Target, adenylate kinase from Cardinium: MLNIILVGPPGSGKGTQAERMIQKYGFISIALGALLRQQIAENGANKSRIEAYINNGQLVPDDISFQIIRELIETKPSDESLLLDGFPRTIVQATFLDNCLVSYHAKIDGVILLDVPNVHLLKRLRERATIEARPDDQDDDKIKARMHIYQQKTLPMLNYYQHQNKLYRVDGTQAIDEVTKAIETIIDRLKL
Starting binder, a 63-residue minibinder and the first parent: NEELRRRLEELYRELRQLVELYRAAKRRAKKYGDDEAYDEMAFFSFLIREVLKEIEEVKRKLQ
The structures and binding effects described here are plausible, but all are computed and none is measured.

With Ala42→Glu, this binder is predicted to grip the target better, and the substitution is carried forward. Residue 42 sits in the binder's second helix, where Ala42 makes only slight contact with the target's Gly57 and Leu59. Glu42 rests more fully against both, hydrogen-bonds to Tyr150 and forms a salt bridge with Arg89. The gain probably reflects an acidic side chain meeting a basic residue that alanine cannot pair with. It comes with an exchange, since the binder's Asp39 gives up its own salt bridge with Arg89.

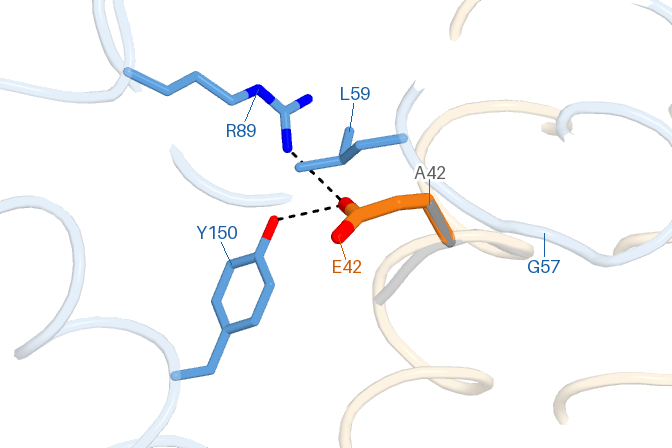
Close-up of Ala42→Glu, with the old side chain in gray, the new one in orange and the target's Gly57, Leu59, Arg89 and Tyr150 in blue. Each close-up shows one of several predicted models, with close polar atoms joined by dashes; a bond that most other predictions lack is treated as absent in the text.

Against the target, the Leu47→Phe form is predicted to perform worse than the parent, which stays unchanged. Leu47, also in the second helix, lies against the target's Arg146 and Met147. In the variant the binder adopts a different pose, and Phe47 instead meets Thr90 and Lys153. A plausible reading is that the larger aromatic ring does not fit where leucine does. Because the whole pose changes, the loss cannot be assigned to any single contact.

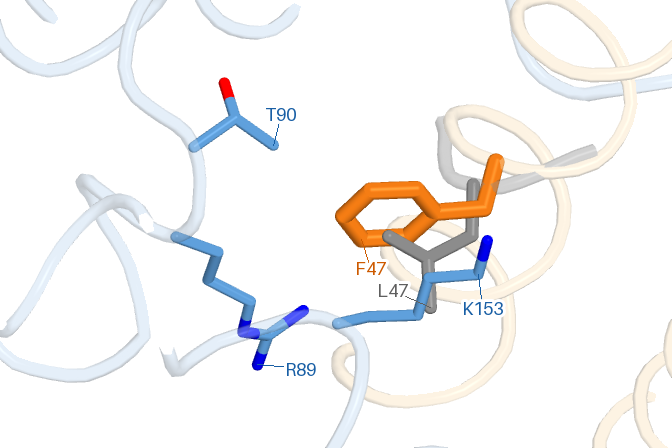
Close-up of Leu47→Phe, with the old binder laid onto the new pose and the target's Arg89, Thr90 and Lys153 drawn.

For Phe43→Trp, the modelled interface with the target is likely worse than that of the parent, so Phe43 is retained. This second-helix residue touches the target's Pro10, Leu125, Met147 and Tyr150. Trp43 keeps all four contacts and adds Pro9, yet its neighbors suffer: Glu42 loses its hydrogen bond to Tyr150, and Phe46 loses its contact with Ile149. The bulkier side chain may crowd the residues around it, so that more contact at one position does not mean a better interface.

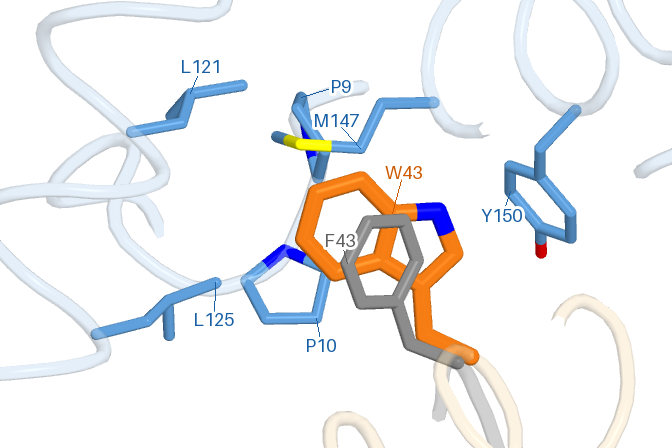
Close-up of Phe43→Trp, with the target's Pro9, Pro10, Leu121, Leu125, Met147 and Tyr150 drawn.

Glu20→Leu is tried on the same parent; binding to the target holds steady, per the model, and the substitution is not adopted. Residue 20 is in the first helix, where Glu20 only grazes the target's Ile131. Leu20 does no more. Exchanging a charged side chain for a nonpolar one probably matters little here because neither engages the target to any extent.

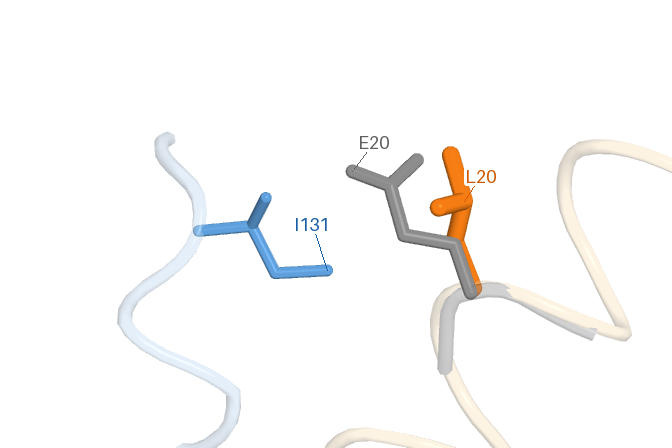
Close-up of Glu20→Leu, with the target's Ile131 drawn.

With Gln17→Leu + Leu21→Phe, this binder is predicted to grip the target better, and both substitutions join the parent. The two positions lie in the first helix. Gln17 hydrogen-bonds to the target's Arg126 and Asp139 and also touches Asp139 and Ile143; Leu17 gives up the hydrogen bonds but keeps the other contacts. Leu21 meets Arg126 and Ile131, whereas Phe21 reaches Leu122, Leu125 and Ala129 as well. The broader nonpolar contact of Phe21 may well outweigh the lost hydrogen bonds, but the pair is made together and neither change can be credited alone.

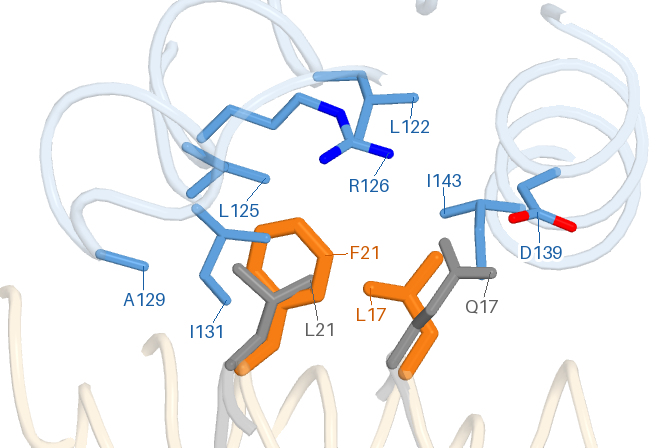
Close-up of Gln17→Leu + Leu21→Phe, with the target's Leu122, Leu125, Arg126, Ala129, Ile131, Asp139 and Ile143 drawn.

Against the target, the Glu36→Ile form is predicted to perform worse than the parent, and Glu36 stays. In the second helix, Glu36 forms a salt bridge with the target's Arg128. Ile36 still touches that arginine but cannot pair with its charge. The binder's Arg28 now also comes close to Arg128, placing two positive charges near each other. The likely cost is the loss of the acidic partner, which a nonpolar side chain does not replace.

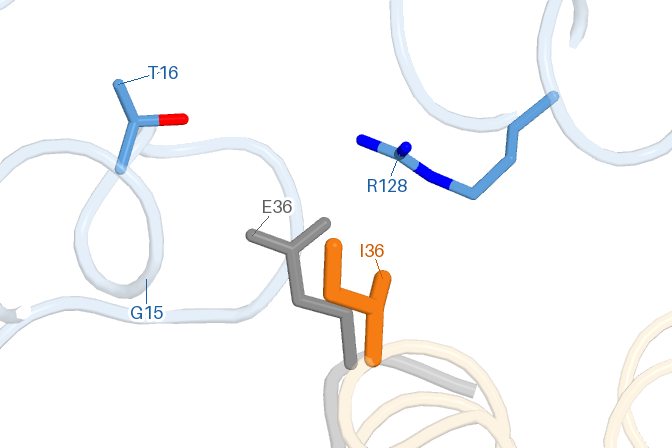
Close-up of Glu36→Ile, with the target's Gly15, Thr16 and Arg128 drawn.

For Asp39→Glu, the modelled interface with the target is likely equal to that of the parent, which is left as it is. Asp39, in the second helix, forms a salt bridge with the target's Lys14. Glu39 preserves it, although the longer side chain also comes near Asp85, which carries the same negative charge. Retaining the acid probably explains why so little changes.

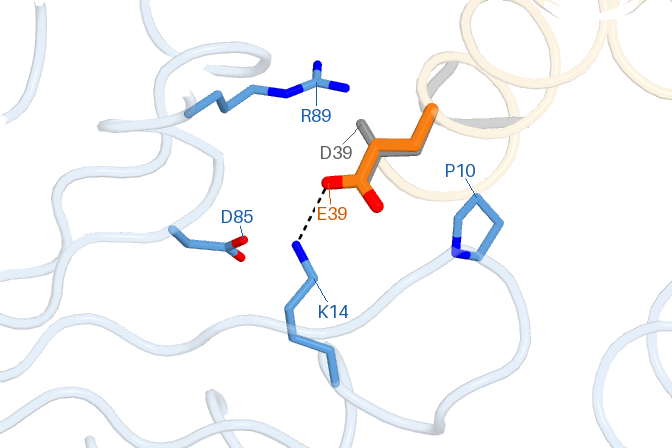
Close-up of Asp39→Glu, with the target's Pro10, Lys14, Asp85 and Arg89 drawn.

Glu50→Gln comes next; binding to the target holds steady, per the model, and the parent keeps Glu50. At this second-helix position, glutamate and glutamine alike make only faint contact with the target's Arg146 and Ile149. Elsewhere, the binder's Glu14 shifts its side chain from resting against Arg146 to resting against Lys142. Removing the charge at residue 50 presumably costs little because it forms no salt bridge in the parent.

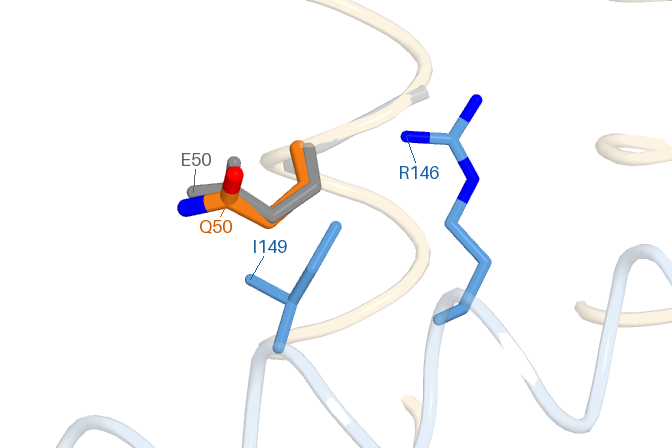
Close-up of Glu50→Gln, with the target's Arg146 and Ile149 drawn.

With Leu17→Phe, this binder is predicted to grip the target about the same, and Leu17 remains in the parent. Leu17 touches the target's Asp139 and Ile143 from the first helix. Phe17 keeps Asp139, leaves Ile143 and picks up Ala133 and Pro135. One set of nonpolar contacts appears to substitute for another, which would fit the unchanged prediction.

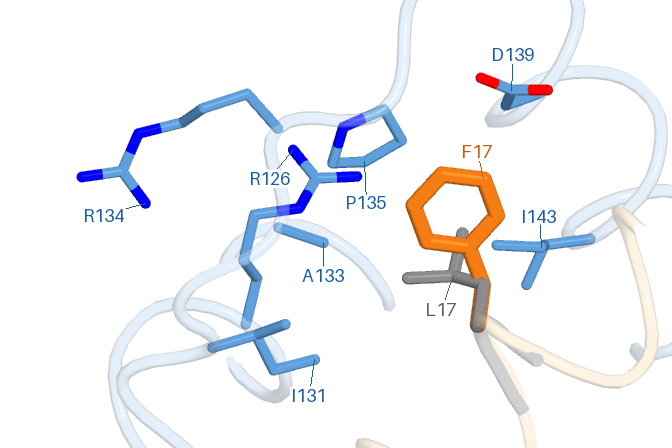
Close-up of Leu17→Phe, with the target's Arg126, Ile131, Ala133, Arg134, Pro135, Asp139 and Ile143 drawn.

Against the target, the Glu42→Pro + Phe43→Met form is predicted to perform on a par with the parent, and neither substitution is taken up. These are neighbors in the second helix. Pro42 still touches the target's Gly57 and Leu59 but loses the salt bridge with Arg89 and the hydrogen bond to Tyr150. Met43 keeps Pro10 and Tyr150 and loses Met147. So many lost contacts would suggest a weaker interface, and the contacts do not explain why none is predicted. With both residues changed, one effect may also be hiding another.

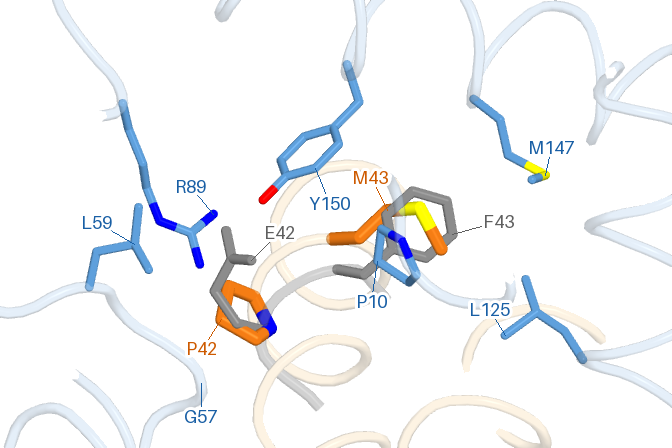
Close-up of Glu42→Pro + Phe43→Met, with the target's Pro10, Gly57, Leu59, Arg89, Leu125, Met147 and Tyr150 drawn.

For Ser45→Val, the modelled interface with the target is likely equal to that of the parent, where serine stays. From the second helix, Ser45 hydrogen-bonds to the backbone of the target's Asn56 and touches Gly57. Val45 keeps only the Gly57 contact. Meanwhile the binder's Arg49 gains contact with Gln58, and Glu42 loses its hydrogen bond to Tyr150. The nonpolar valine cannot replace the serine's hydrogen bond, but that bond seems to contribute little to the prediction.

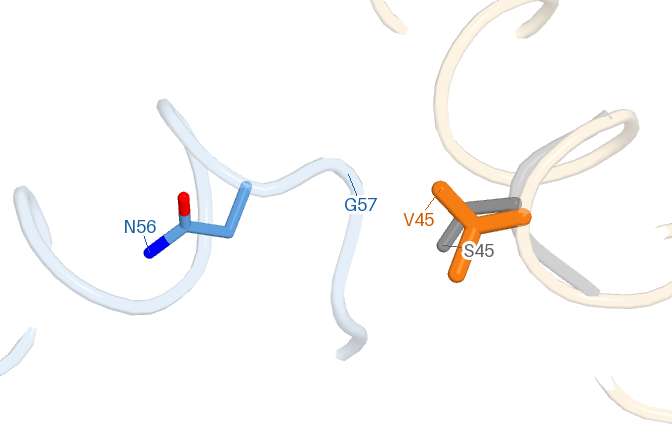
Close-up of Ser45→Val, with the target's Asn56 and Gly57 drawn.

Glu50→Asp is tried at a position already seen; binding to the target holds steady, per the model, and Glu50 is kept. Asp50 forms a salt bridge with the target's Arg146, which Glu50 only brushes. In exchange, Glu42 loses its hydrogen bond to Tyr150 and Phe46 its contact with Ile149. Arg146 already pairs with the binder's Glu14 and Glu54, so a further acid may have little to add.

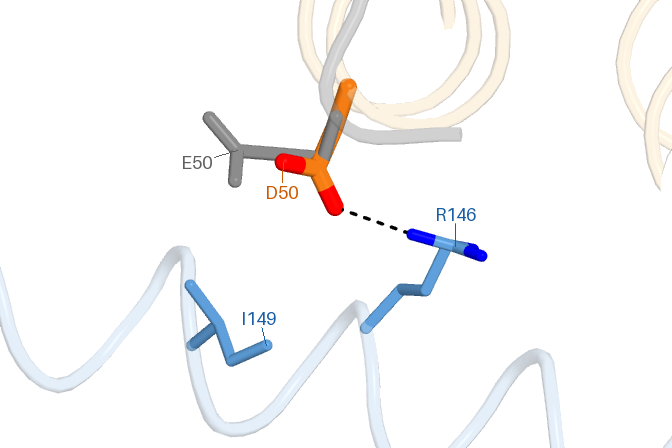
Close-up of Glu50→Asp, with the target's Arg146 and Ile149 drawn.

With Leu17→Phe + Phe43→Lys, this binder is predicted to grip the target far worse, and the parent is unchanged. The model no longer places the binder reliably, so the variant's contacts cannot be read. In the parent, Phe43 lies against the target's Pro10, Met147 and Tyr150. Since Leu17→Phe alone is predicted to be neutral, suspicion falls on Lys43, which puts a positive charge where an aromatic ring sat among largely nonpolar neighbors. Lysine is not tested there by itself, however.

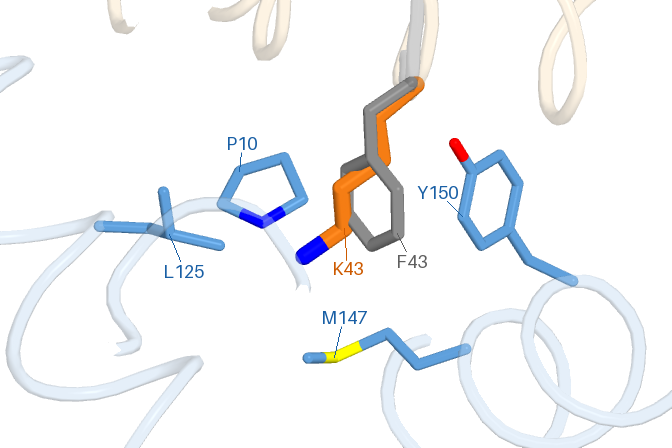
Close-up of Phe43→Lys, with the variant laid onto the earlier design's pose and the target's Pro10, Leu125, Met147 and Tyr150 drawn.

Against the target, the Asp35→Glu + Glu42→Met form is predicted to perform worse than the parent, and both original residues stay. Both positions are in the second helix. Glu35 retains the salt bridge with the target's Arg37 and gains contact with Ala34, including a hydrogen bond to its backbone. Met42 still touches Gly57 and Leu59 but loses Arg89 and Tyr150 as polar partners. That loss may contribute, yet Pro42 gives up the same partners, alongside Met43, without a predicted penalty. The cause therefore remains open.

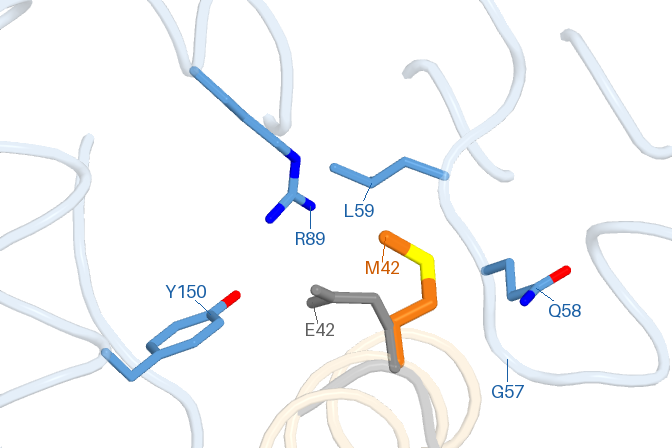
Close-up of Glu42→Met, with the target's Gly57, Gln58, Leu59, Arg89 and Tyr150 drawn.

For Glu14→Arg + Phe21→Leu, the modelled interface with the target is likely far worse than that of the parent, which keeps both residues. Again no dependable placement emerges, so only the parent's contacts can be described. In the first helix, Glu14 forms a salt bridge with the target's Arg146, and Phe21 covers Leu122, Leu125, Arg126, Ala129 and Ile131. Leu21 is already present in the starting design, which is placed against the target, so the charge reversal at residue 14 is the likelier culprit, setting arginine against arginine. The pair leaves this unproven.

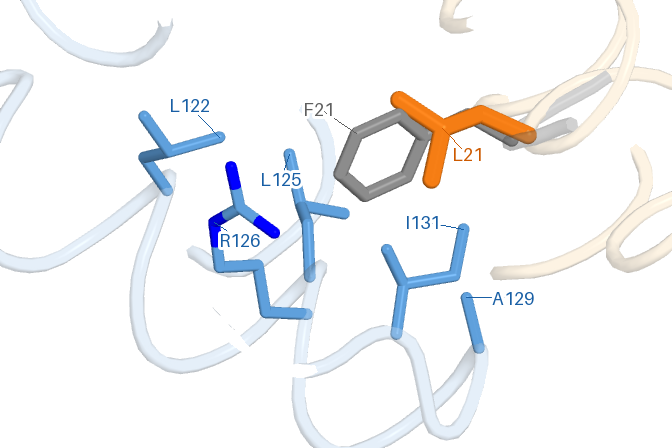
Close-up of Phe21→Leu, with the variant laid onto the earlier design's pose and the target's Leu122, Leu125, Arg126, Ala129 and Ile131 drawn.

Arg7→Glu is tried in the first helix; binding to the target holds steady, per the model, and Arg7 is not replaced. Arg7 sits near the target's Arg146, a pairing of like charges. Glu7 removes that clash but makes no lasting contact of its own. An acid near a basic residue seems to help little unless it actually engages it.

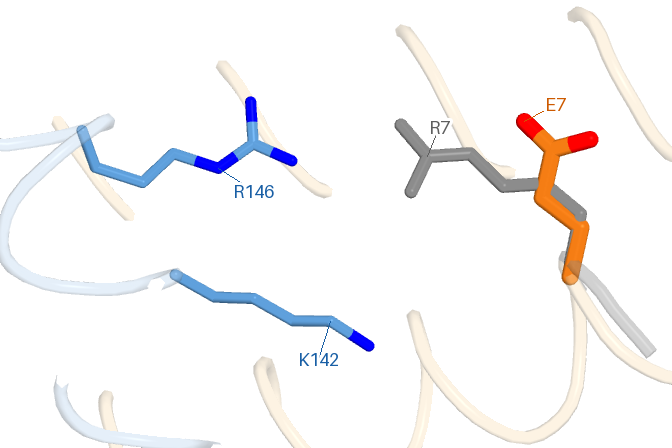
Close-up of Arg7→Glu, with the target's Lys142 and Arg146 drawn.

With Glu14→Asp + Ala24→Asp, this binder is predicted to grip the target worse, and the parent stands. Both residues are in the first helix. Asp14 retains the salt bridge with the target's Arg146 and touches Lys142, but it also comes close to Asp139, another negative charge. Asp24 keeps the contact with Ala129 and adds a hydrogen bond to the backbone of Thr130. The repulsion near Asp139 may weigh against the variant, though the two substitutions are not separated.

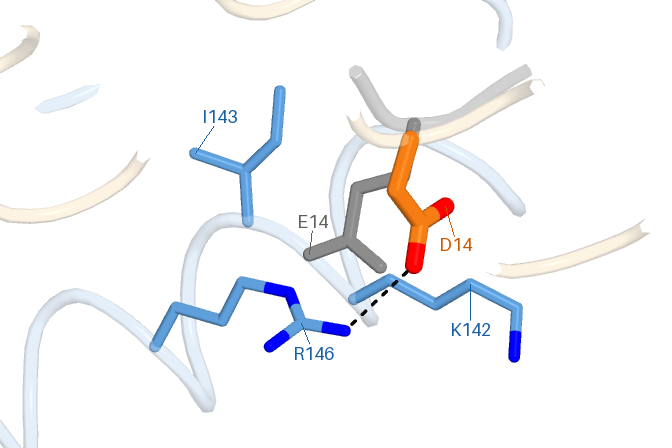
Close-up of Glu14→Asp, with the target's Lys142, Ile143 and Arg146 drawn.

The overall best design, predicted to bind better than the starting binder, carries Ala42→Glu, Gln17→Leu and Leu21→Phe: NEELRRRLEELYRELRLLVEFYRAAKRRAKKYGDDEAYDEMEFFSFLIREVLKEIEEVKRKLQ

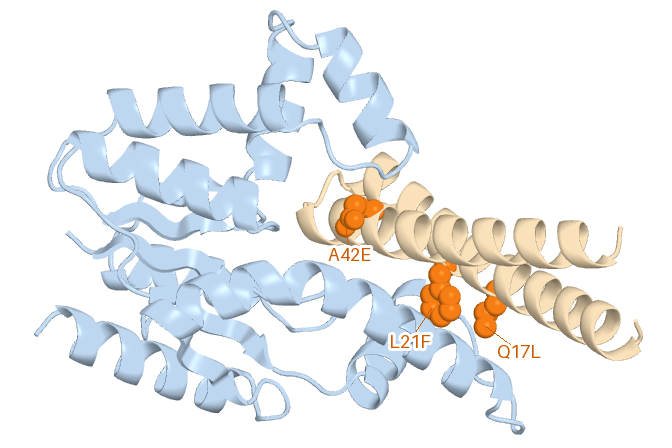
The whole final complex, with the target in pale blue, the binder in pale orange and the side chains that differ from the start as orange spheres.

Taken together, the predictions favor a two-helix binder that combines nonpolar contact with well-placed acids. On the first helix, residues 17 and 21 suit nonpolar side chains: leucine and phenylalanine are equivalent at 17, and phenylalanine at 21 covers more of the target, although its benefit is never separated from that of Leu17. On the second helix, Phe43 and Leu47 fill their places well. Tryptophan at 43 and phenylalanine at 47 are both predicted to be worse, so added bulk is not a safe improvement. Lysine at 43 is best avoided, with the caveat that it is tested only in a pair.

The target's basic residues call for acidic partners. Glu36 facing Arg128 has the clearest support, since isoleucine alone weakens the prediction. At 39, aspartate and glutamate both serve Lys14. Glu42 improves on alanine beside Arg89, but the neutral result with Pro42 and Met43 shows that its polar contacts are not strictly required. At 14, glutamate is the favored choice opposite Arg146; arginine and aspartate both appear in weaker variants, each with a second change. Glu10, Asp35, Glu40 and Glu54 also form salt bridges, with Lys142, Arg37, Arg128 and Arg146 respectively, but none is tested alone.

Positions 7, 20, 45 and 50 tolerate the changes tried, and offer little leverage. The predictions advise against placing positive charge near the target's arginines, crowding acids toward Asp139, or judging a substitution by its new contacts without checking what its neighbors lose.